Interviewer: What surface does this 90-residue minibinder cover on its target, the copper chaperone PCu(A)C from Alphaproteobacteria?

Designer: A patch of strands and loops, rich in methionine, proline and leucine. The structures are computed, and every effect on binding is a judgement from a model's assessment of the interface, not a measurement.

Interviewer: The target sequence is: MSIRYLNSNTLHFTAMIALAVIVFGGHAQAAGVTVSNGWIRKLPANLPAAGYFELHNGGDKAVSLTGANSPACGMLMLHQSKDIGGMEHMSDVASVDVAAGKTVTFAPGGYHLMCMHPGPALQIGAKVPVTLNFRGGTKVVADFAVRNAGGK

The starting binder, our initial template, is: DINIYDKLDSKIFKEFQNFIDKLLKVKEESKSGESEEEKKKKAKELKKEFLEKLKKHFEKHNNGDKKLDEKSFKKIENILENIVKIIFED

Here is the predicted structure of the unmutated complex.
Amino acid sequence: MSIRYLNSNTLHFTAMIALAVIVFGGHAQAAGVTVSNGWIRKLPANLPAAGYFELHNGGDKAVSLTGANSPACGMLMLHQSKDIGGMEHMSDVASVDVAAGKTVTFAPGGYHLMCMHPGPALQIGAKVPVTLNFRGGTKVVADFAVRNAGGK
Amino acid sequence: DINIYDKLDSKIFKEFQNFIDKLLKVKEESKSGESEEEKKKKAKELKKEFLEKLKKHFEKHNNGDKKLDEKSFKKIENILENIVKIIFED
């Protein structure tokens, strides 16, 4: 009697709790992919800005980040810095692969997003939306905190 | 006054980001006991290195026809100095 009502309400409650946990994580998530700790280094004189974040693949298949965009940037591109023969070398990358269960970190000296032609919304202290595009058409939108050249 | 996107291309913007990453590396290495004088000297050397790359870029790609004028070059130098101050100030 009451157990059947509790089971029905419990299943509904469990589904709502699972959704609330996903929403309350302070992360942006779609298709098992989590984007966290997003921020943008804004430079003086409207110089290109650099975006950083953590990309975790909680799914059971590899994913491929293929691009990004933001209304705060005229163009937002994937870049990688490498140390080749004792010299820093930076190149455009077509994609960033993340194996199942793995995390890729975008940090200074490694991967970053290059924000070309920063727009008026890119202000120190603001948060701006960044859309990450994955092979197969999945998109994840996360808020990135805009910081000064020193990372504050 | 100067539109950097009209004068500079993606290759030089990549070199600029390299300059920033190198400055950040110098800041991180100073946590291991380097003096403030050594940090400032390294930062000045990195700034000079970038400015020489910038100058060579304009000479190489434009046969001298599209030179970065002295006023624009000075503005870029001042921008780099401001960036160095911000990164090392905190």

What happens with tyrosine in place of its Lys14, arginine in place of Asn18 and tyrosine in place of Ile87?

Designer: Lys14 touches the target's His79 and Met90 and forms a salt bridge with Asp92, Asn18 meets Glu88, and Ile87 meets Ala149. The modelled interaction gets much weaker. Tyr14 and Arg18 both engage target Glu88, and Tyr87 hydrogen-bonds to the backbone of Ala149 and Gly150, but the Asp92 bridge goes and the binder shifts. The larger side chains may not fit the original arrangement.

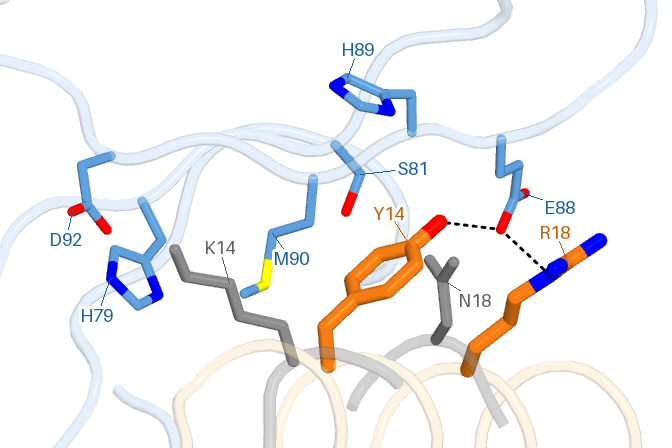
Tyrosine replaces Lys14 and arginine replaces Asn18 near target Glu88, Met90 and Asp92, with old side chains gray, new ones orange and target residues blue. Each close-up shows one of several predicted models, with close polar atoms joined by dashes; the text follows the consensus of the predictions, so the two can differ.

Interviewer: And tyrosine in place of Phe16, glutamate in place of Gln17 and leucine in place of Asp21?

Designer: Phe16 rests against target Leu43 and Leu47, Gln17 against Met90 and Met114, and Asp21 only skims the area around Tyr52. This variant is far less likely to bind, by the model, which cannot place it reliably. Adding a hydroxyl and a charge beside greasy residues could be costly.

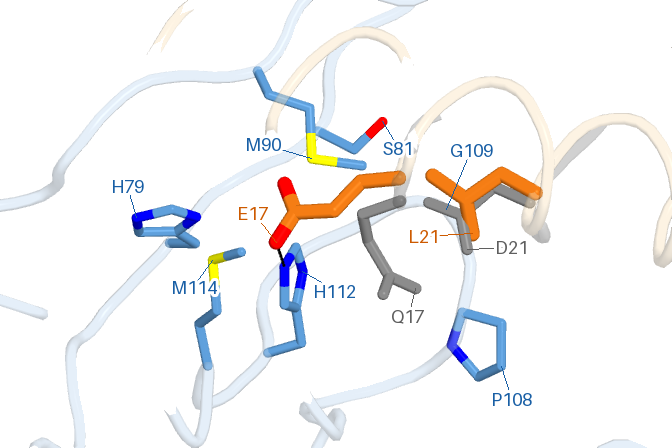
Glutamate replaces Gln17 and leucine replaces Asp21 near target Met90, Pro108 and Met114.

Interviewer: What about threonine in place of Ile4?

Designer: Ile4, in a binder loop, touches target Leu47. The mutation is predicted to weaken binding sharply. Threonine makes no lasting contact, and the binder's Tyr5 loses its hold on target Asn46, Pro48 and Met116. Position 4 may help position its neighbour.

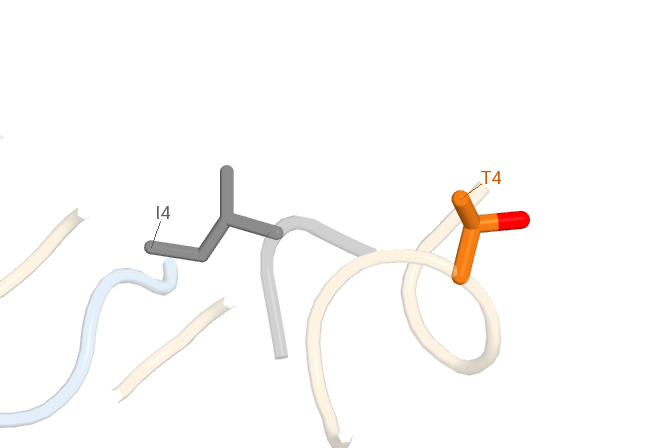
Threonine replaces Ile4, with the old binder overlaid on the new pose and no target residue close enough to draw.

Interviewer: Valine in place of Ile79?

Designer: Ile79, in the third helix, meets target Ala45. The modelled interaction weakens greatly. Valine keeps that contact, though the binder's Tyr5 leaves target Pro48. The contacts hardly explain so large a drop.

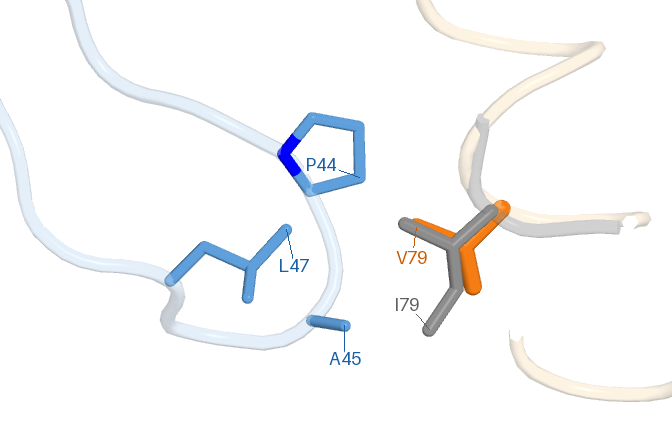
Valine replaces Ile79 beside target Pro44, Ala45 and Leu47.

Interviewer: How does histidine in place of Tyr5 fare?

Designer: Tyr5 hydrogen-bonds to the backbone of target Asn46 and His117 and lies against Pro48, Met116 and His117. Binding becomes much less likely, by the model. Histidine reaches only target Ala45 and Asn46, so it is probably too short to bridge the two loops.

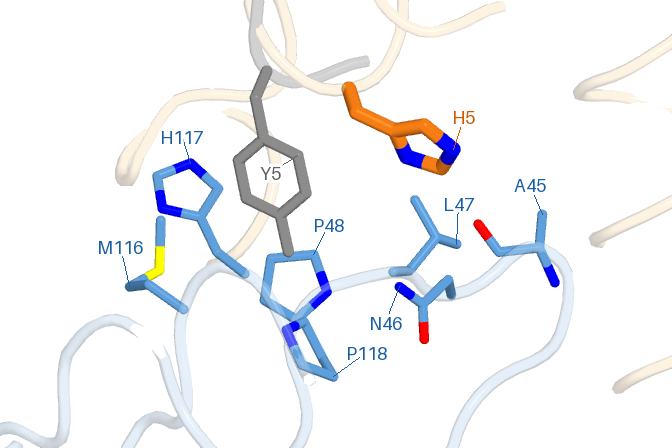
Histidine replaces Tyr5 near target Ala45, Asn46 and His117.

Interviewer: Take isoleucine in place of Lys14, with valine in place of both Ile83 and Ile87.

Designer: Lys14 holds the salt bridge to target Asp92, while Ile83 touches Pro44 and Ile87 touches Ala149. Together these are predicted to weaken binding. All three positions keep their nonpolar contacts, but the bridge disappears. That loss or the smaller valines could be responsible.

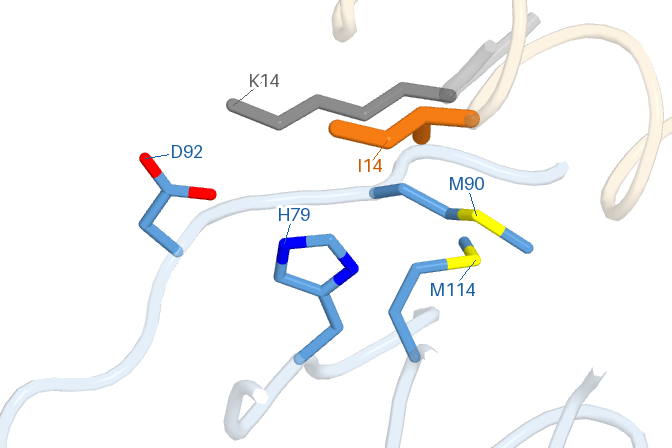
Isoleucine replaces Lys14 near target His79, Met90 and Asp92.

Interviewer: And asparagine in place of Ile83, alone?

Designer: Ile83 covers target Pro44. The variant is far less likely to bind, by the model, and no dependable arrangement emerges. A polar amide presumably suits the proline ring poorly, and may also unsettle the binder's helix.

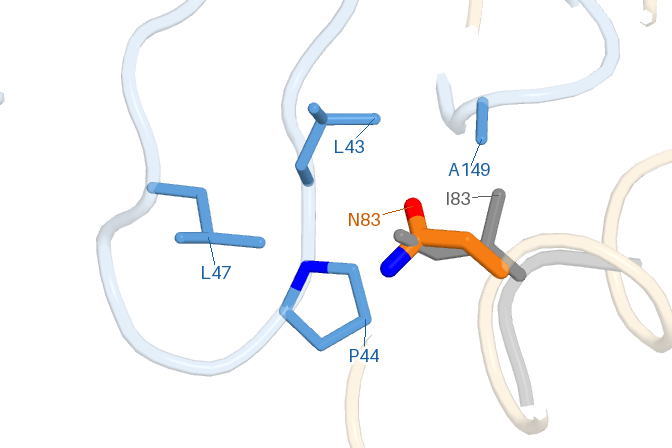
Asparagine replaces Ile83 near target Leu43, Pro44 and Leu47.

Interviewer: What of asparagine in place of Asp21, arginine in place of Lys27 and glutamate in place of Ile87?

Designer: Asp21 grazes the target near Tyr52, Lys27 grazes Gly150, and Ile87 sits against Ala149. Predicted binding weakens severely, and the binder's placement is uncertain. Putting a charge at a nonpolar contact, position 87, is one possible cause, but it is not isolated.

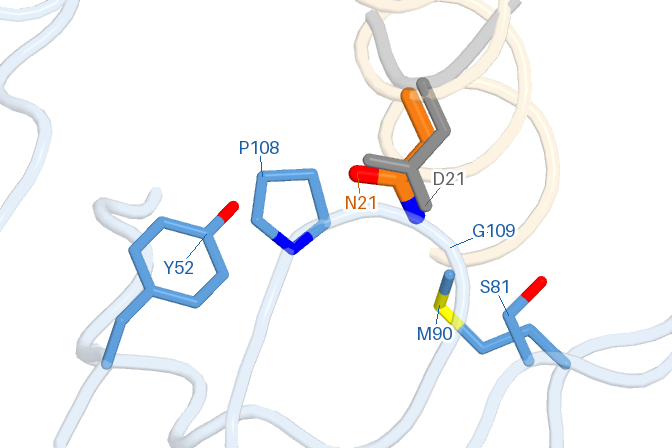
Asparagine replaces Asp21 near target Tyr52, Ser81 and Met90, with the variant overlaid on the earlier pose.

Interviewer: Methionine in place of Ile4?

Designer: Here the isoleucine touching target Leu47 is exchanged again, and the modelled interaction gets far weaker. Methionine finds no stable partner, and the binder's Tyr5 loses target Met116 and His117. Being hydrophobic is apparently not enough here.

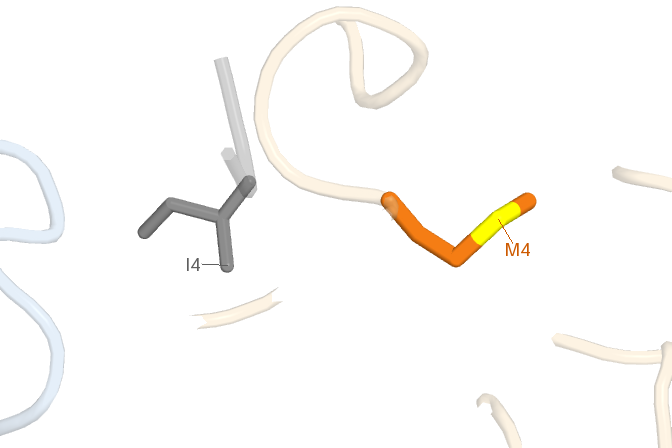
Methionine replaces Ile4, with the old binder overlaid on the new pose and no target residue near enough to show.

Interviewer: Suppose we have methionine in place of both Tyr5 and Ile83, and tryptophan in place of Asp21.

Designer: Tyr5 bridges the target loops, Ile83 covers Pro44, and Asp21 has only glancing contacts. The set is predicted to weaken binding substantially. Trp21 gains target Tyr52, Glu88, Met90 and His112, and Met83 adds Leu43. However, Met5 keeps only Pro48, and the binder's Lys14 loses its partners, which probably outweighs the gains.

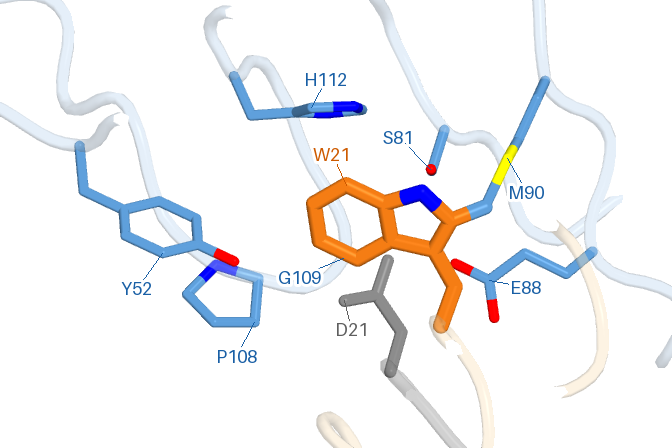
Tryptophan replaces Asp21 among target Tyr52, Glu88, Met90 and His112.

Interviewer: How about asparagine in place of both Ser10 and Asp21, with histidine in place of Lys14?

Designer: Ser10 has no consistent contact, Asp21 only faint ones, and Lys14 meets target His79, Met90 and Asp92. The modelled interaction gets stronger, and this variant becomes the template. Asn10 brushes target Met114 and Met116, His14 retains Met90, and both Asn21 and the binder's Gln17 hydrogen-bond to target Arg41. Those bonds may help, though no single mutation can take the credit. The Asp92 bridge is evidently dispensable here.

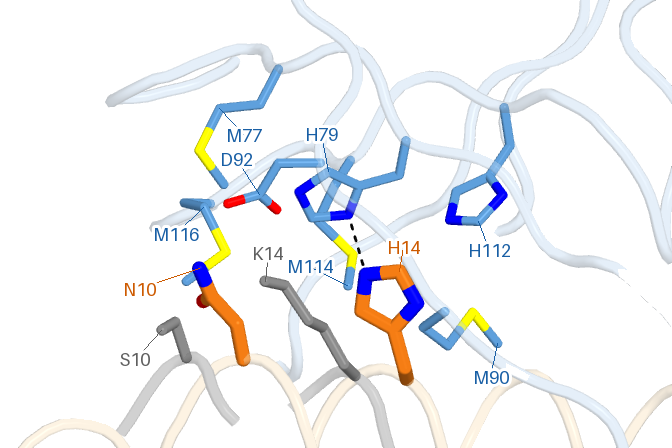
Histidine replaces Lys14 and asparagine replaces Ser10 near target His79, Met90 and Met114.

Interviewer: On that template, what does leucine in place of Tyr5 do?

Designer: Tyr5 still links the backbone of target Asn46 and His117. The swap is predicted to weaken binding. Leucine touches just target Leu47, and the binder's Gln17 lets go of Arg41. Leucine's side chain cannot hydrogen-bond, which likely matters.

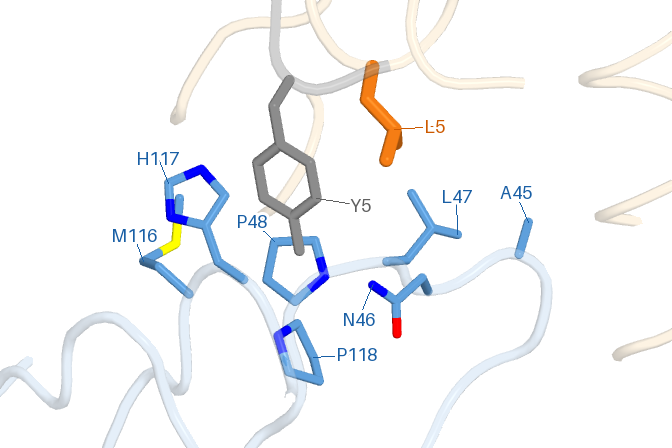
Leucine replaces Tyr5 near target Asn46, Leu47 and His117.

Interviewer: And lysine in place of Tyr5, leucine in place of Phe13 and glutamate in place of Ile86?

Designer: Beside the Tyr5 bridge, Phe13 covers target Leu47, Pro48 and Met116, while Ile86 meets Asn148. By the model, this variant is much less likely to bind. The binder shifts, Lys5 scarcely reaches target Asn46, and Leu13 keeps only Pro48. Glu86 bonds to the Ala149 backbone, but that seems poor compensation for two lost aromatic rings.

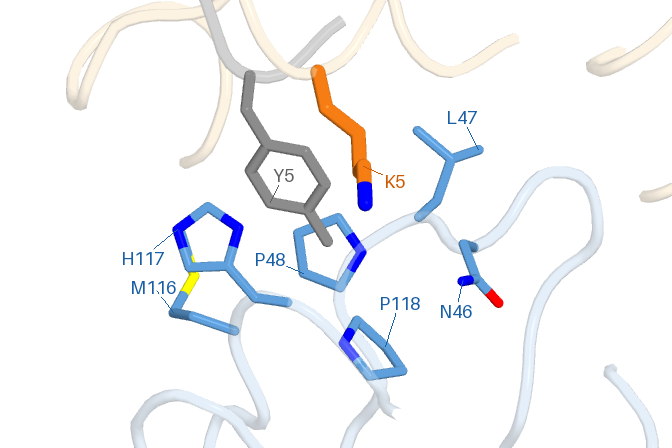
Lysine replaces Tyr5 near target Asn46, Pro48 and Met116.

Interviewer: Phenylalanine in place of Asn21?

Designer: Asn21 hydrogen-bonds to target Arg41. The modelled interaction weakens. The ring settles against target Pro108 and Gly109, but positions 17 and 21 both lose their bonds to Arg41, suggesting that polar pairing is worth more here than added nonpolar contact.

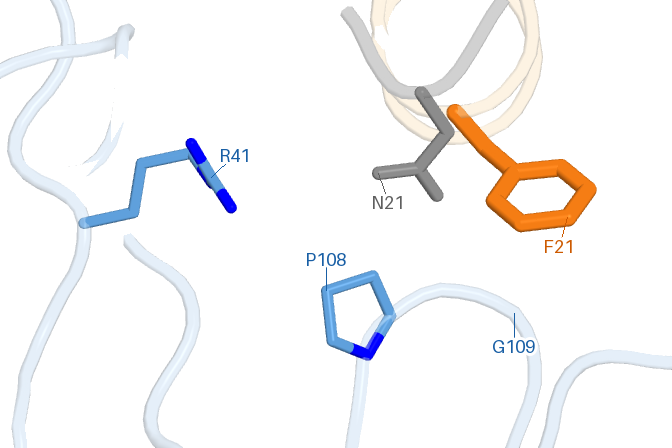
Phenylalanine replaces Asn21 near target Arg41, Pro108 and Gly109.

Interviewer: What about valine in place of Tyr5, aspartate in place of Asn10 and methionine in place of His14?

Designer: Tyr5 spans the target loops, Asn10 skims the methionines, and His14 touches Met90. The variant is less likely to bind, by the model. Met14 keeps that contact and Asp10 brushes target Met116, but Val5 reaches only Leu47. Losing the tyrosine is a plausible cause, since leucine there gives a similar pattern.

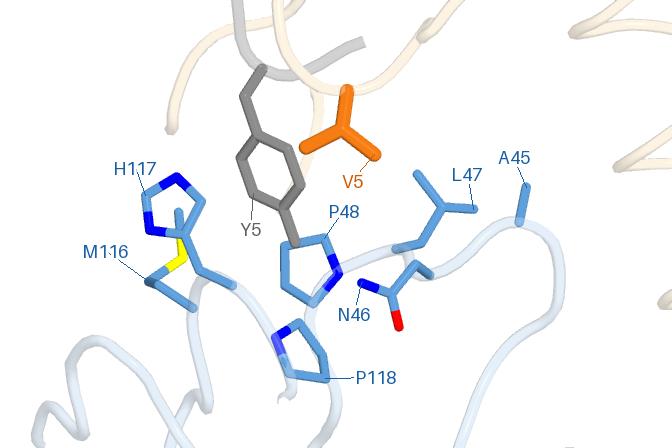
Valine replaces Tyr5 near target Leu47, Pro48 and His117.

Interviewer: And serine in place of Phe16, methionine in place of Gln17 and glutamine in place of Asn21?

Designer: Phe16 lies against target Leu47, Gln17 meets Ala50, and both Gln17 and Asn21 bond to Arg41. These mutations are predicted to weaken binding. The replacements make fleeting contact at most, and the binder's Tyr5 loses its backbone bonds, so several supports seem to give way together.

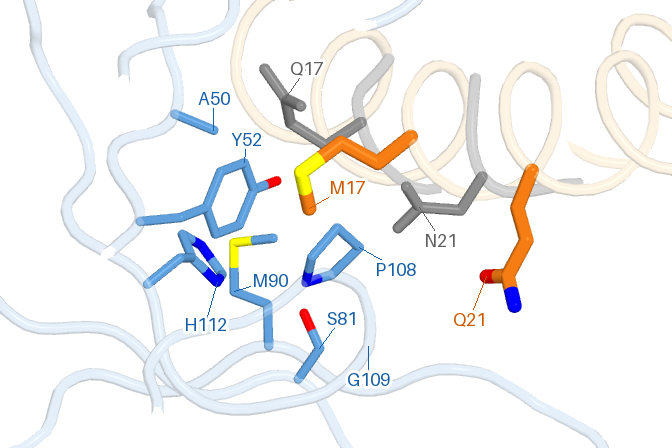
Methionine replaces Gln17 and glutamine replaces Asn21 near target Ala50, Tyr52 and Met90.

Interviewer: What does leucine in place of Ile4 do?

Designer: Ile4 touches target Leu47 in this template too. The modelled interaction gets stronger, so the mutation is kept. Leucine only grazes Leu47, and the contacts do not explain the gain. Unlike with threonine or methionine on the earlier template, the binder's Tyr5 keeps its partners.

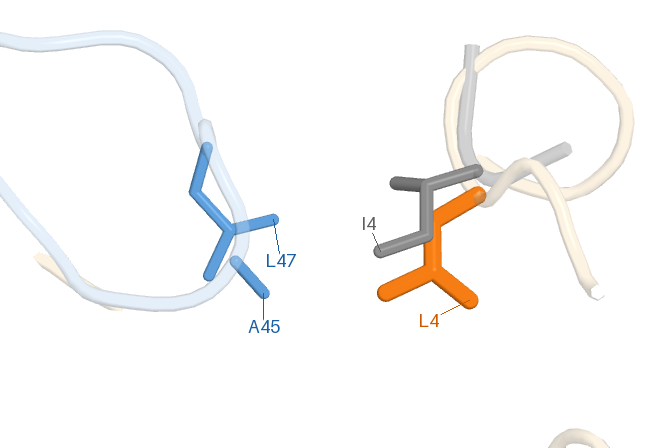
Leucine replaces Ile4 near target Ala45 and Leu47.

Interviewer: Which design comes out best overall?

Designer: That one, carrying Leu4, Asn10, His14 and Asn21. Its interface is predicted with confidence, and it is more likely to bind than the start, by the model.

Its sequence is: DINLYDKLDNKIFHEFQNFINKLLKVKEESKSGESEEEKKKKAKELKKEFLEKLKKHFEKHNNGDKKLDEKSFKKIENILENIVKIIFED

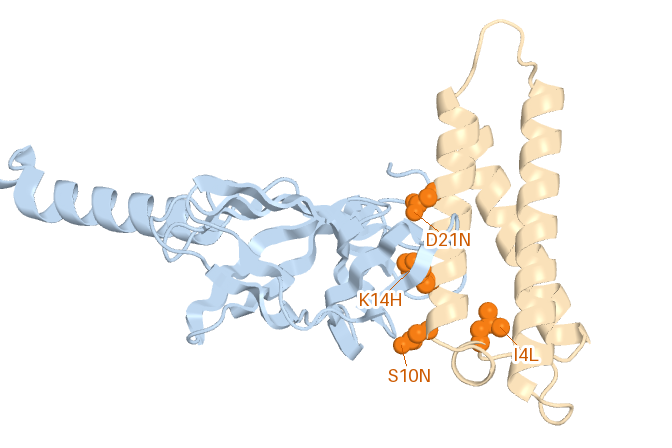
The final complex shows the target in pale blue and the binder in pale orange, with side chains that differ from the start as orange spheres.

Interviewer: So what does this target want from a binder?

Designer: The predictions favor tyrosine at binder position 5, bridging the backbone of target Asn46 and His117, with leucine beside it at 4. They favor nonpolar cover for the target's loop from Leu43 to Pro48, supplied by Phe13, Phe16, Ile20, Ile79 and Ile83. The amides of Gln17 and Asn21 suit target Arg41, and His14 meets Ser81, Met90 and His112, although the evidence for Phe13, His14, Phe16 and Gln17 comes from combined mutations.

They argue against replacing Tyr5, putting threonine or methionine at 4, shortening Ile79, making position 83 polar, or trading the Arg41 hydrogen bonds for a bulky ring at 21.